# Edits to a minibinder against Mini-ribonuclease 3

The target was Mini-ribonuclease 3 from Bacillota.

Target sequence: MKSYIIDRDDVRMLSPLVLAFVGDAVYHLFIRTYLVSRHREPVNMLHNRATDYVKAAAQSDTIHSIYQILTEEEMGIVKRGRNAKSGTVPKHADVGEYRYATGFEALLGYLFLTKRHERLLQILKASIAHKVND

Starting binder: SEEEKEEAKKYLEILQEEGASTLRKLLEEIIEEFADDDEDKERARKYRDEEIKAWKDIIKKLIEKLD

A model of the two together, with the target as the first chain:
């Protein structure tokens, strides 16, 4: 019996905003788990640190820093998420940053749902390396 | 649209059943790589499991909203 993530074509039929929703959840869990692994601070302080990684500006910086390692397929997913029509952009957000953050999250959701876990980990680790070197 | 909601619900239901196990395994690799010692790993595993439980509850509520 196949797992819930069985075919790239089925996942591509999902709205880019659905992909970004999944990717947002995956990224938040990844970042928070990473921070708990590295720091012994109280959890509420680690959640504050997590904001520096997960906010739209940081995600936009991250996708721009790893742009050249993406495959054509992965760039296609990023572009779909970047170009998706959102019903709401936060009032204080830079629209470009918000769109690129959505593209990054759509990529993460795509990789997770298609069970590309080695690639997903590679992308996630590159995201940490970029932020740590800042 | 109603078609997008039905597709999202389908994948959220599958995600709720199987996605938590996949996330647990994915996050275990992060813990093994980045935690310094066994005490840090156990702390991170406990945190991970609590967050995955919360994530499953969020997925459940989203499915209910699409109904």
């Amino acid at each position: 019996m196949k797992s819930y993530i069985i075919d790239r074509d089925d996942v591509r039929m999902l709205s880019p905003l659905v992909l970004a929703f999944v990717g947002d959840a995956v990224y938040h869990l990844f970042i928070r788990t990473y921070l708990v692994s590295r720091h012994r601070e109280p959890v509420n302080m680690l959640h504050n640190r997590a904001t520096d990684y997960v906010k739209a500006a940081a995600q936009s910086d991250t996708i721009h820093s790893i742009y050249q390692i993406l495959t054509e397929e992965e760039m296609g997913i990023v572009k779909r998420g970047r170009n998706a029509k959102s019903g709401t952009v936060p009032k204080h957000a830079d629209v470009g940053e918000y769109r690129y953050a959505t593209g990054f999250e759509a990529l993460l959701g795509y990789l997770f749902l298609t069970k590309r876990h080695e690639r997903l980990l590679q992308i996630l680790k590159a995201s940490i390396a970029h932020k740590v070197n800042d | 649209s109603e078609e997008e909601k039905e597709e999202a619900k389908k994948y959220l239901e599958i995600l709720q059943e199987e996605g938590a196990s996949t996330l647990r395994k994915l996050l275990e690799e992060i813990i093994e790589e980045f935690a310094d010692d066994d005490e840090d790993k156990e702390r991170a595993r406990k945190y991970r499991d609590e967050e995955i439980k919360a994530w499953k509850d969020i997925i459940k509520k989203l499915i209910e909203k699409l109904d």

All structures and outcomes described here were computed predictions, not measurements.

## Step 1: Tyr11→Val

Binder Tyr11, in the first helix, lay against target Asp10 and Leu14. The valine variant scored above the starting design and became the running best. Val11 touched target Leu14 and Val18, suggesting that a compact aliphatic side chain suited this nonpolar patch.

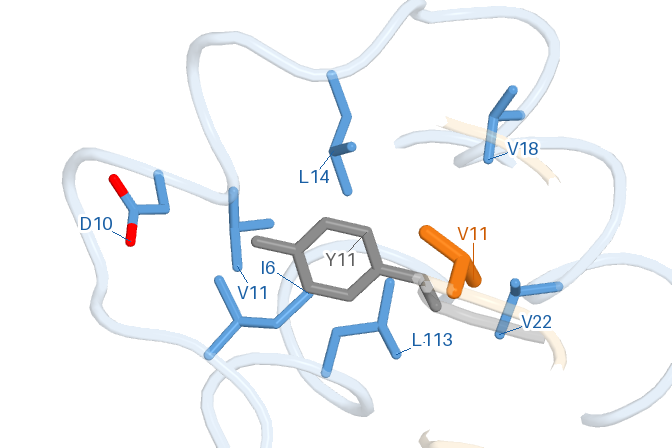
Tyr11→Val near target Asp10, Leu14 and Val18, with the old side chain gray, the new one orange and target residues blue. The close-ups each come from a single predicted structure, whose polar contacts are dashed; the discussion ignores those that don't recur across predictions.

## Step 2: Ile14→Leu

Binder Ile14 rested on target Ile6. Its replacement scored about level with the running best and was not kept. Leucine made the same contact, so either isomer apparently served.

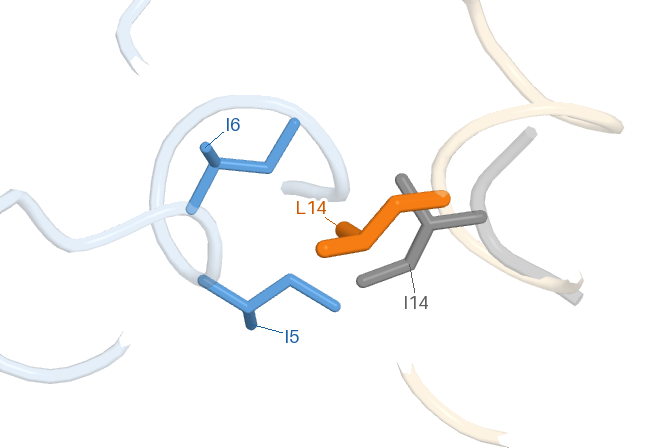
Ile14→Leu beside target Ile5 and Ile6.

## Step 3: Thr22→Met, Leu27→Tyr

In the first helix, Thr22 touched target Phe112 and His117, and Leu27 touched target Leu29, Phe30 and Thr33. The pair scored below the running best and was dropped. Met22 added target Lys115, while Tyr27 hydrogen-bonded to the target backbone but lost Thr33. A polar ring may have fitted this largely hydrophobic site poorly, though neither edit was tested alone.

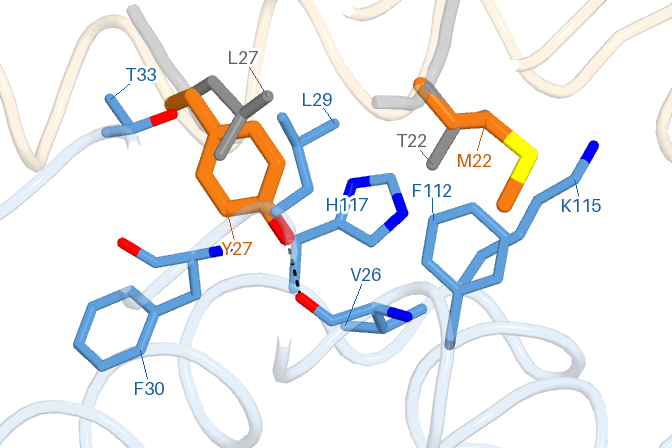
Leu27→Tyr and Thr22→Met with target Leu29, Phe30, Thr33 and Phe112.

## Step 4: Asp36→Glu, Asp40→Leu

Asp36, in the binder's loop, formed a salt bridge with target Arg38, as did Asp40, in the second helix, with target Arg40. Scoring above the running best, this variant replaced it. Glu36 kept its bridge and gained a backbone hydrogen bond with target Ser37. Leu40 lay along target Ser37 through Arg40, and that broader packing plausibly outweighed the lost charge pair.

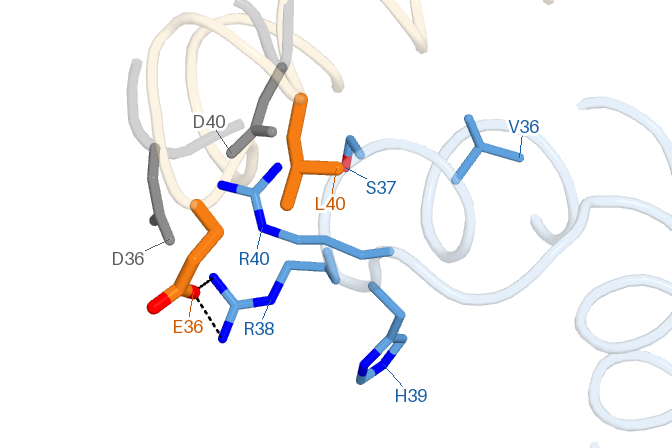
Asp40→Leu and Asp36→Glu beside target Ser37, Arg38, His39 and Arg40.

## Step 5: Leu15→Val, Lys25→Thr, Leu26→Tyr, Leu27→Ile

Binder Leu15 touched target Val22 and Phe112, Leu26 touched target His117, Leu120 and Leu121, and Leu27 spanned target Leu29, Phe30 and Thr33. Lys25 had no lasting partner. The set scored far below the running best and was discarded. Val15 only grazed the target, Ile27 kept just Thr33, Tyr26 shifted away from Leu121, and Thr25 remained free. Thinner hydrophobic packing was the likely cost.

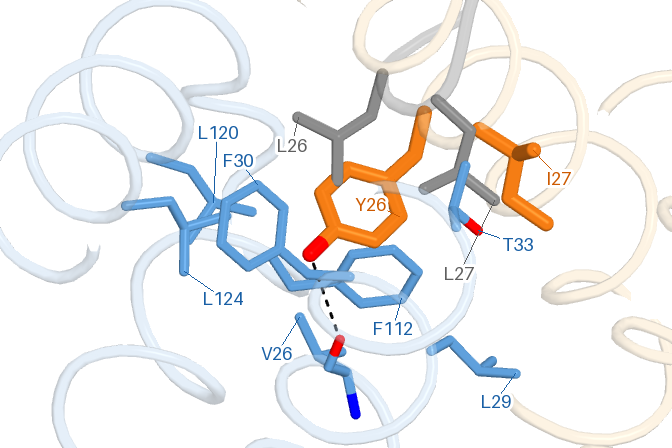
Leu26→Tyr and Leu27→Ile among target Val26, Thr33, Phe112 and Leu120.

## Step 6: Glu18→Trp, Glu33→Trp, Asp37→Trp, Arg43→Phe

Binder Glu18, Glu33 and Asp37 formed salt bridges with target Lys115, Lys125 and Arg40, respectively. Binder Arg43 hydrogen-bonded to the backbone of target His39, Arg40 and Glu41. The aromatic variant scored below the running best and was set aside. Trp18 and Trp33 still met their lysines, Trp37 found no partner, and Phe43 touched only target Val36. Ring packing apparently could not repay the lost polar interactions.

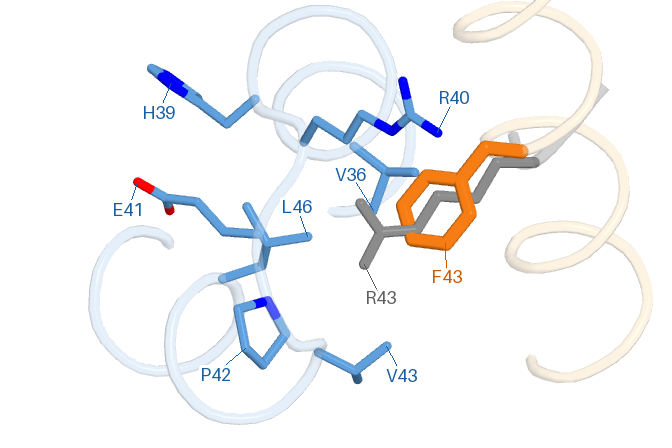
Arg43→Phe near target Val36, His39, Arg40 and Glu41.

## Step 7: Leu26→Met

Binder Leu26 sat against target His117, Leu120 and Leu121. Methionine scored on a par with it, and leucine stayed. Met26 kept all three contacts and added target Phe112, consistent with room for a flexible nonpolar chain of similar size.

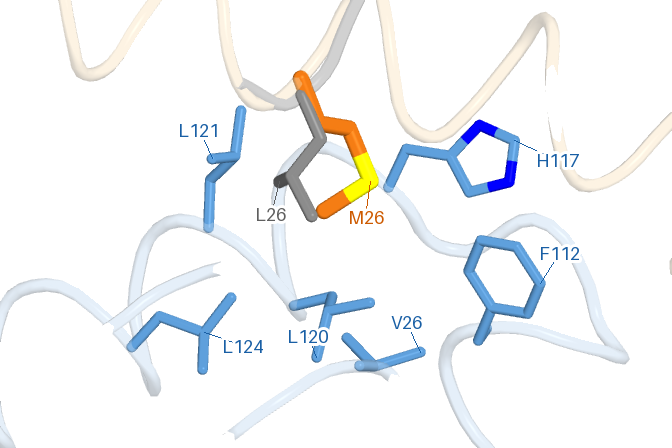
Leu26→Met among target Phe112, His117, Leu120 and Leu121.

## Step 8: Glu7→Arg

Early in the first helix, Glu7 touched target Leu14 and hydrogen-bonded to the backbone of target Ser15. The charge reversal scored about the same as the running best and was not adopted. Arg7 retained only Leu14, so the hydrogen bond probably mattered little.

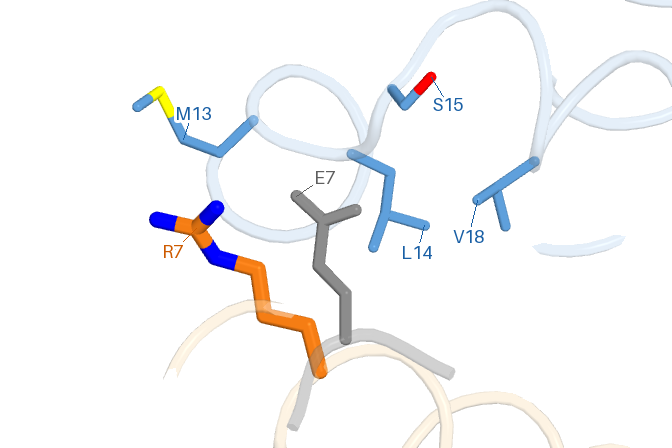
Glu7→Arg beside target Leu14 and Ser15.

## Step 9: Leu40→Ala

Binder Leu40 covered target Ser37 through Arg40. Alanine scored below the running best, so leucine remained. Ala40 merely brushed target Ser37, and binder Glu36 and Arg43 lost hydrogen bonds to the target backbone. Leucine thus seemed to supply packing and to steady its neighbours.

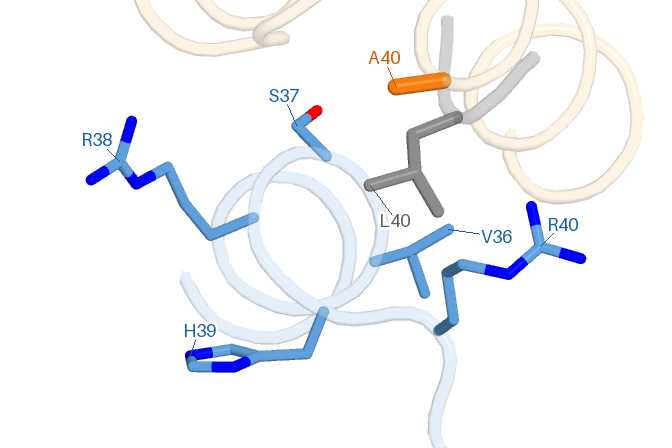
Leu40→Ala facing target Ser37, Arg38, His39 and Arg40.

## Step 10: Lys9→Arg

Binder Lys9 had no persistent contact with the target. The edit scored roughly even with the running best and was left out. Arg9 also stayed clear of the target, which probably explained the indifference.

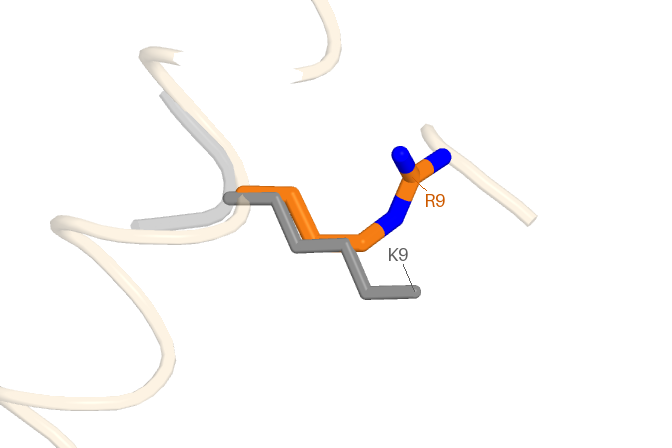
Lys9→Arg, with no target residue close enough to be drawn.

## Step 11: Glu7→Arg, Lys10→Arg, Tyr47→Phe, Lys56→Pro

Binder Glu7 contacted target Leu14 and Ser15, while Lys10 and Lys56 had no stable partners. Tyr47, in the second helix, touched target Arg32, Thr33, Val36 and Val43 and hydrogen-bonded to target His47. Together the edits scored above the running best, and all were carried forward.

Arg7 and Arg10 both formed salt bridges with target Asp10, a plausible source of the gain, although Arg7 alone had not helped. Phe47 kept its packing except on Val43 and lost the hydrogen bond. Pro56 made no contact, and proline usually strains a helix, so it may simply have been tolerated.

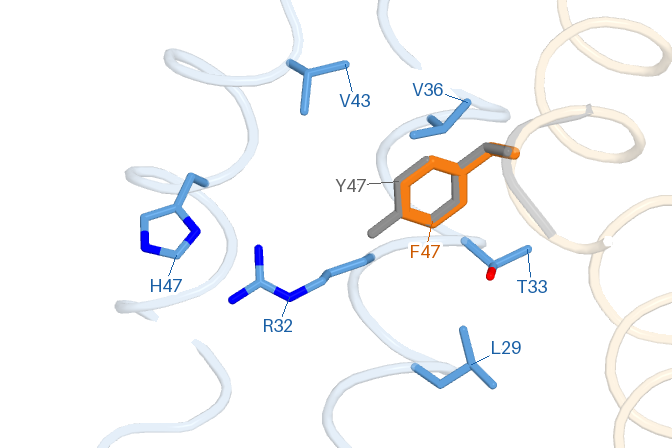
Tyr47→Phe near target Arg32, Thr33, Val36, Val43 and His47.

## Step 12: Leu12→Val, Ile14→Phe

Binder Leu12 touched target Val18, and Ile14 touched target Tyr4 and Ile6. This combination scored below the running best and was not retained. Val12 lost contact, while Phe14 left Tyr4 for target Phe112, Leu113 and Lys115. Binder Leu15 also lost target Val22, suggesting that the shorter chain, the bulkier ring or both unsettled the helix's fit.

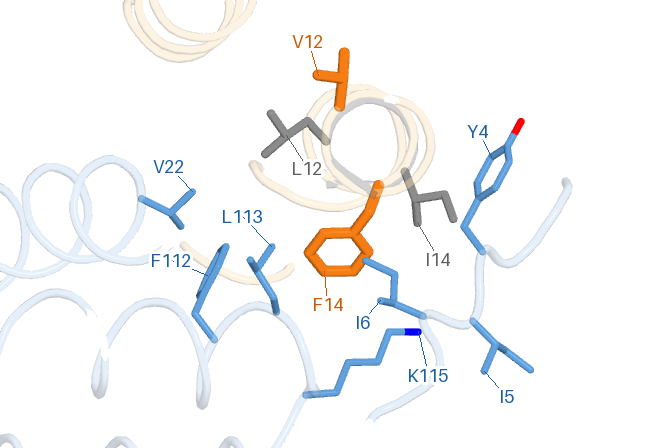
Ile14→Phe and Leu12→Val with target Tyr4, Ile6, Phe112 and Leu113.

## Step 13: Arg10→Asn, Leu26→Ser, Phe34→Val, Leu40→Ala

Binder Arg10 paired with target Asp10, and Leu26 touched target Phe112, His117 and Leu121. Phe34, ending the first helix, lay on target Tyr34, Lys125 and Ile128, and Leu40 covered target Ser37 through Arg40. The variant scored far below the running best and went no further. Asn10 lost the salt bridge, Ser26 reached only target Phe30, Val34 lost Lys125 and Ile128, and Ala40 again just skimmed Ser37. Shrinking several anchors at once probably compounded the damage.

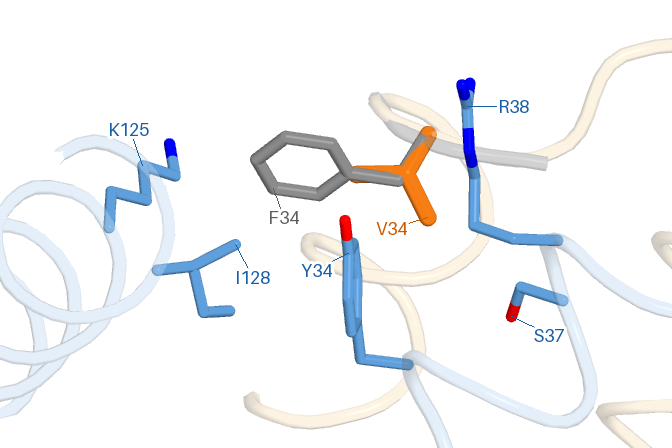
Phe34→Val near target Tyr34, Arg38, Lys125 and Ile128.

## Step 14: Val11→Met, Glu18→Met, Leu26→Trp, Ile52→Thr

Binder Val11 touched target Ile6, Asp10, Leu14 and Leu113, and Leu26 touched target Phe112, His117 and Leu121. Glu18 grazed target Ser3 and Tyr4, and Ile52 grazed target Leu29. These edits scored far below the running best and were abandoned. Met11 lost both leucines, Met18 reached target Lys115, and Thr52 had no partner. Trp26, like tyrosine earlier, left Leu121, and binder Arg10 lost its salt bridge. Oversized side chains at binder positions 11 and 26 may have been responsible, though neither was isolated.

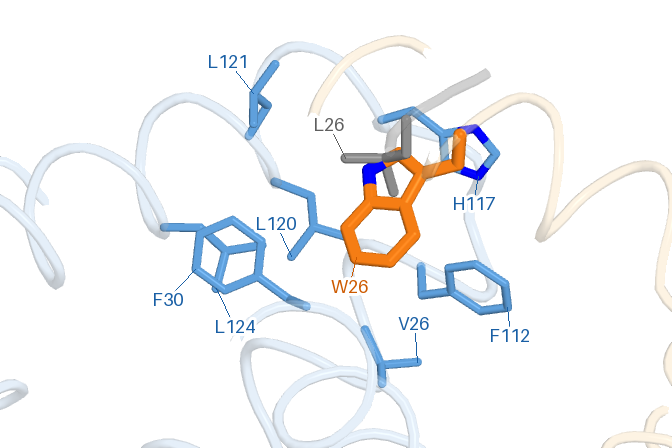
Leu26→Trp among target Val26, Phe30, His117, Leu120 and Leu121.

## Step 15: Ala35→Gly, Lys65→Met

Ala35, in the binder's loop, lightly touched target Ser37 and Arg38, and Lys65, near the binder's end, brushed target Phe21. The pair scored close to the running best, which stood. Both new residues remained marginal, so these positions likely contributed little.

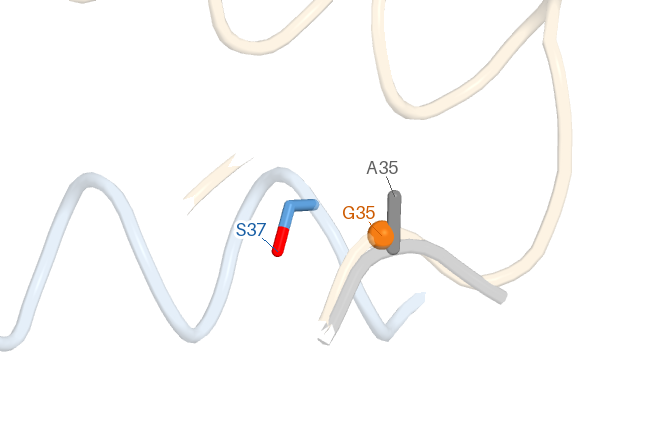
Ala35→Gly beside target Ser37.

## Step 16: Ile58→Asp

Ile58, in the second helix, rested on target Phe21. Aspartate scored below the running best and was rejected. Asp58 held no contact, presumably because a short, charged side chain was a poor partner for an aromatic ring.

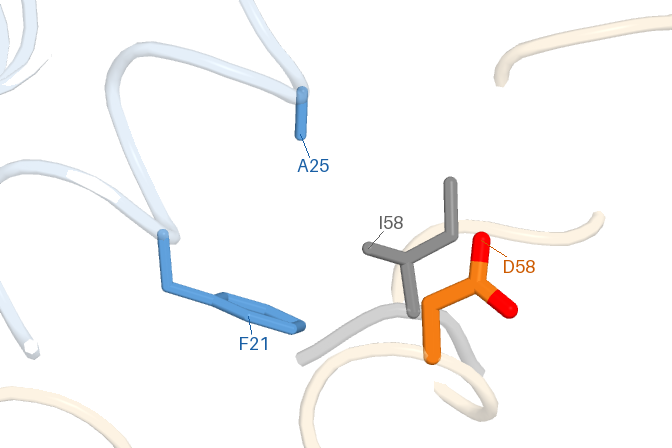
Ile58→Asp near target Phe21 and Ala25.

## The final design and the target's preferences

The best design overall came from step 11 and carried Glu7→Arg, Lys10→Arg, Tyr11→Val, Asp36→Glu, Asp40→Leu, Tyr47→Phe and Lys56→Pro. It scored far above the start, with a confidently predicted interface.

Final binder: SEEEKERAKRVLEILQEEGASTLRKLLEEIIEEFAEDDELKERARKFRDEEIKAWPDIIKKLIEKLD

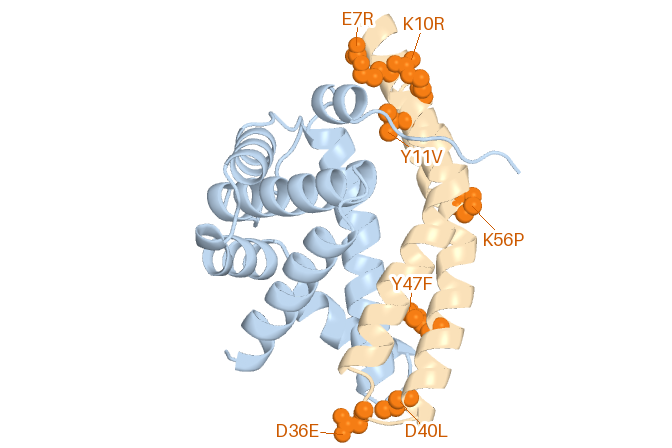
The final complex, with the target pale blue, the binder pale orange and side chains that differ from the start as orange spheres.

The predictions favored a closely fitted hydrophobic face. Single edits supported valine over tyrosine at binder position 11, leucine over alanine at 40 and isoleucine over aspartate at 58, with leucine or methionine acceptable at 26 and isoleucine or leucine at 14. Combined edits pointed less directly to keeping binder Leu12, Leu15, Leu27 and Phe34.

Around that face, the favored design paired binder Arg7 and Arg10 with target Asp10, set binder Glu33, Glu36 and Asp37 against target Lys125, Arg38 and Arg40, and used binder Arg43 to hydrogen-bond to the target backbone. The predictions disfavored variants that shortened the hydrophobic anchors, put large rings at binder positions 14, 26 or 27, or traded several charged contacts for aromatic ones.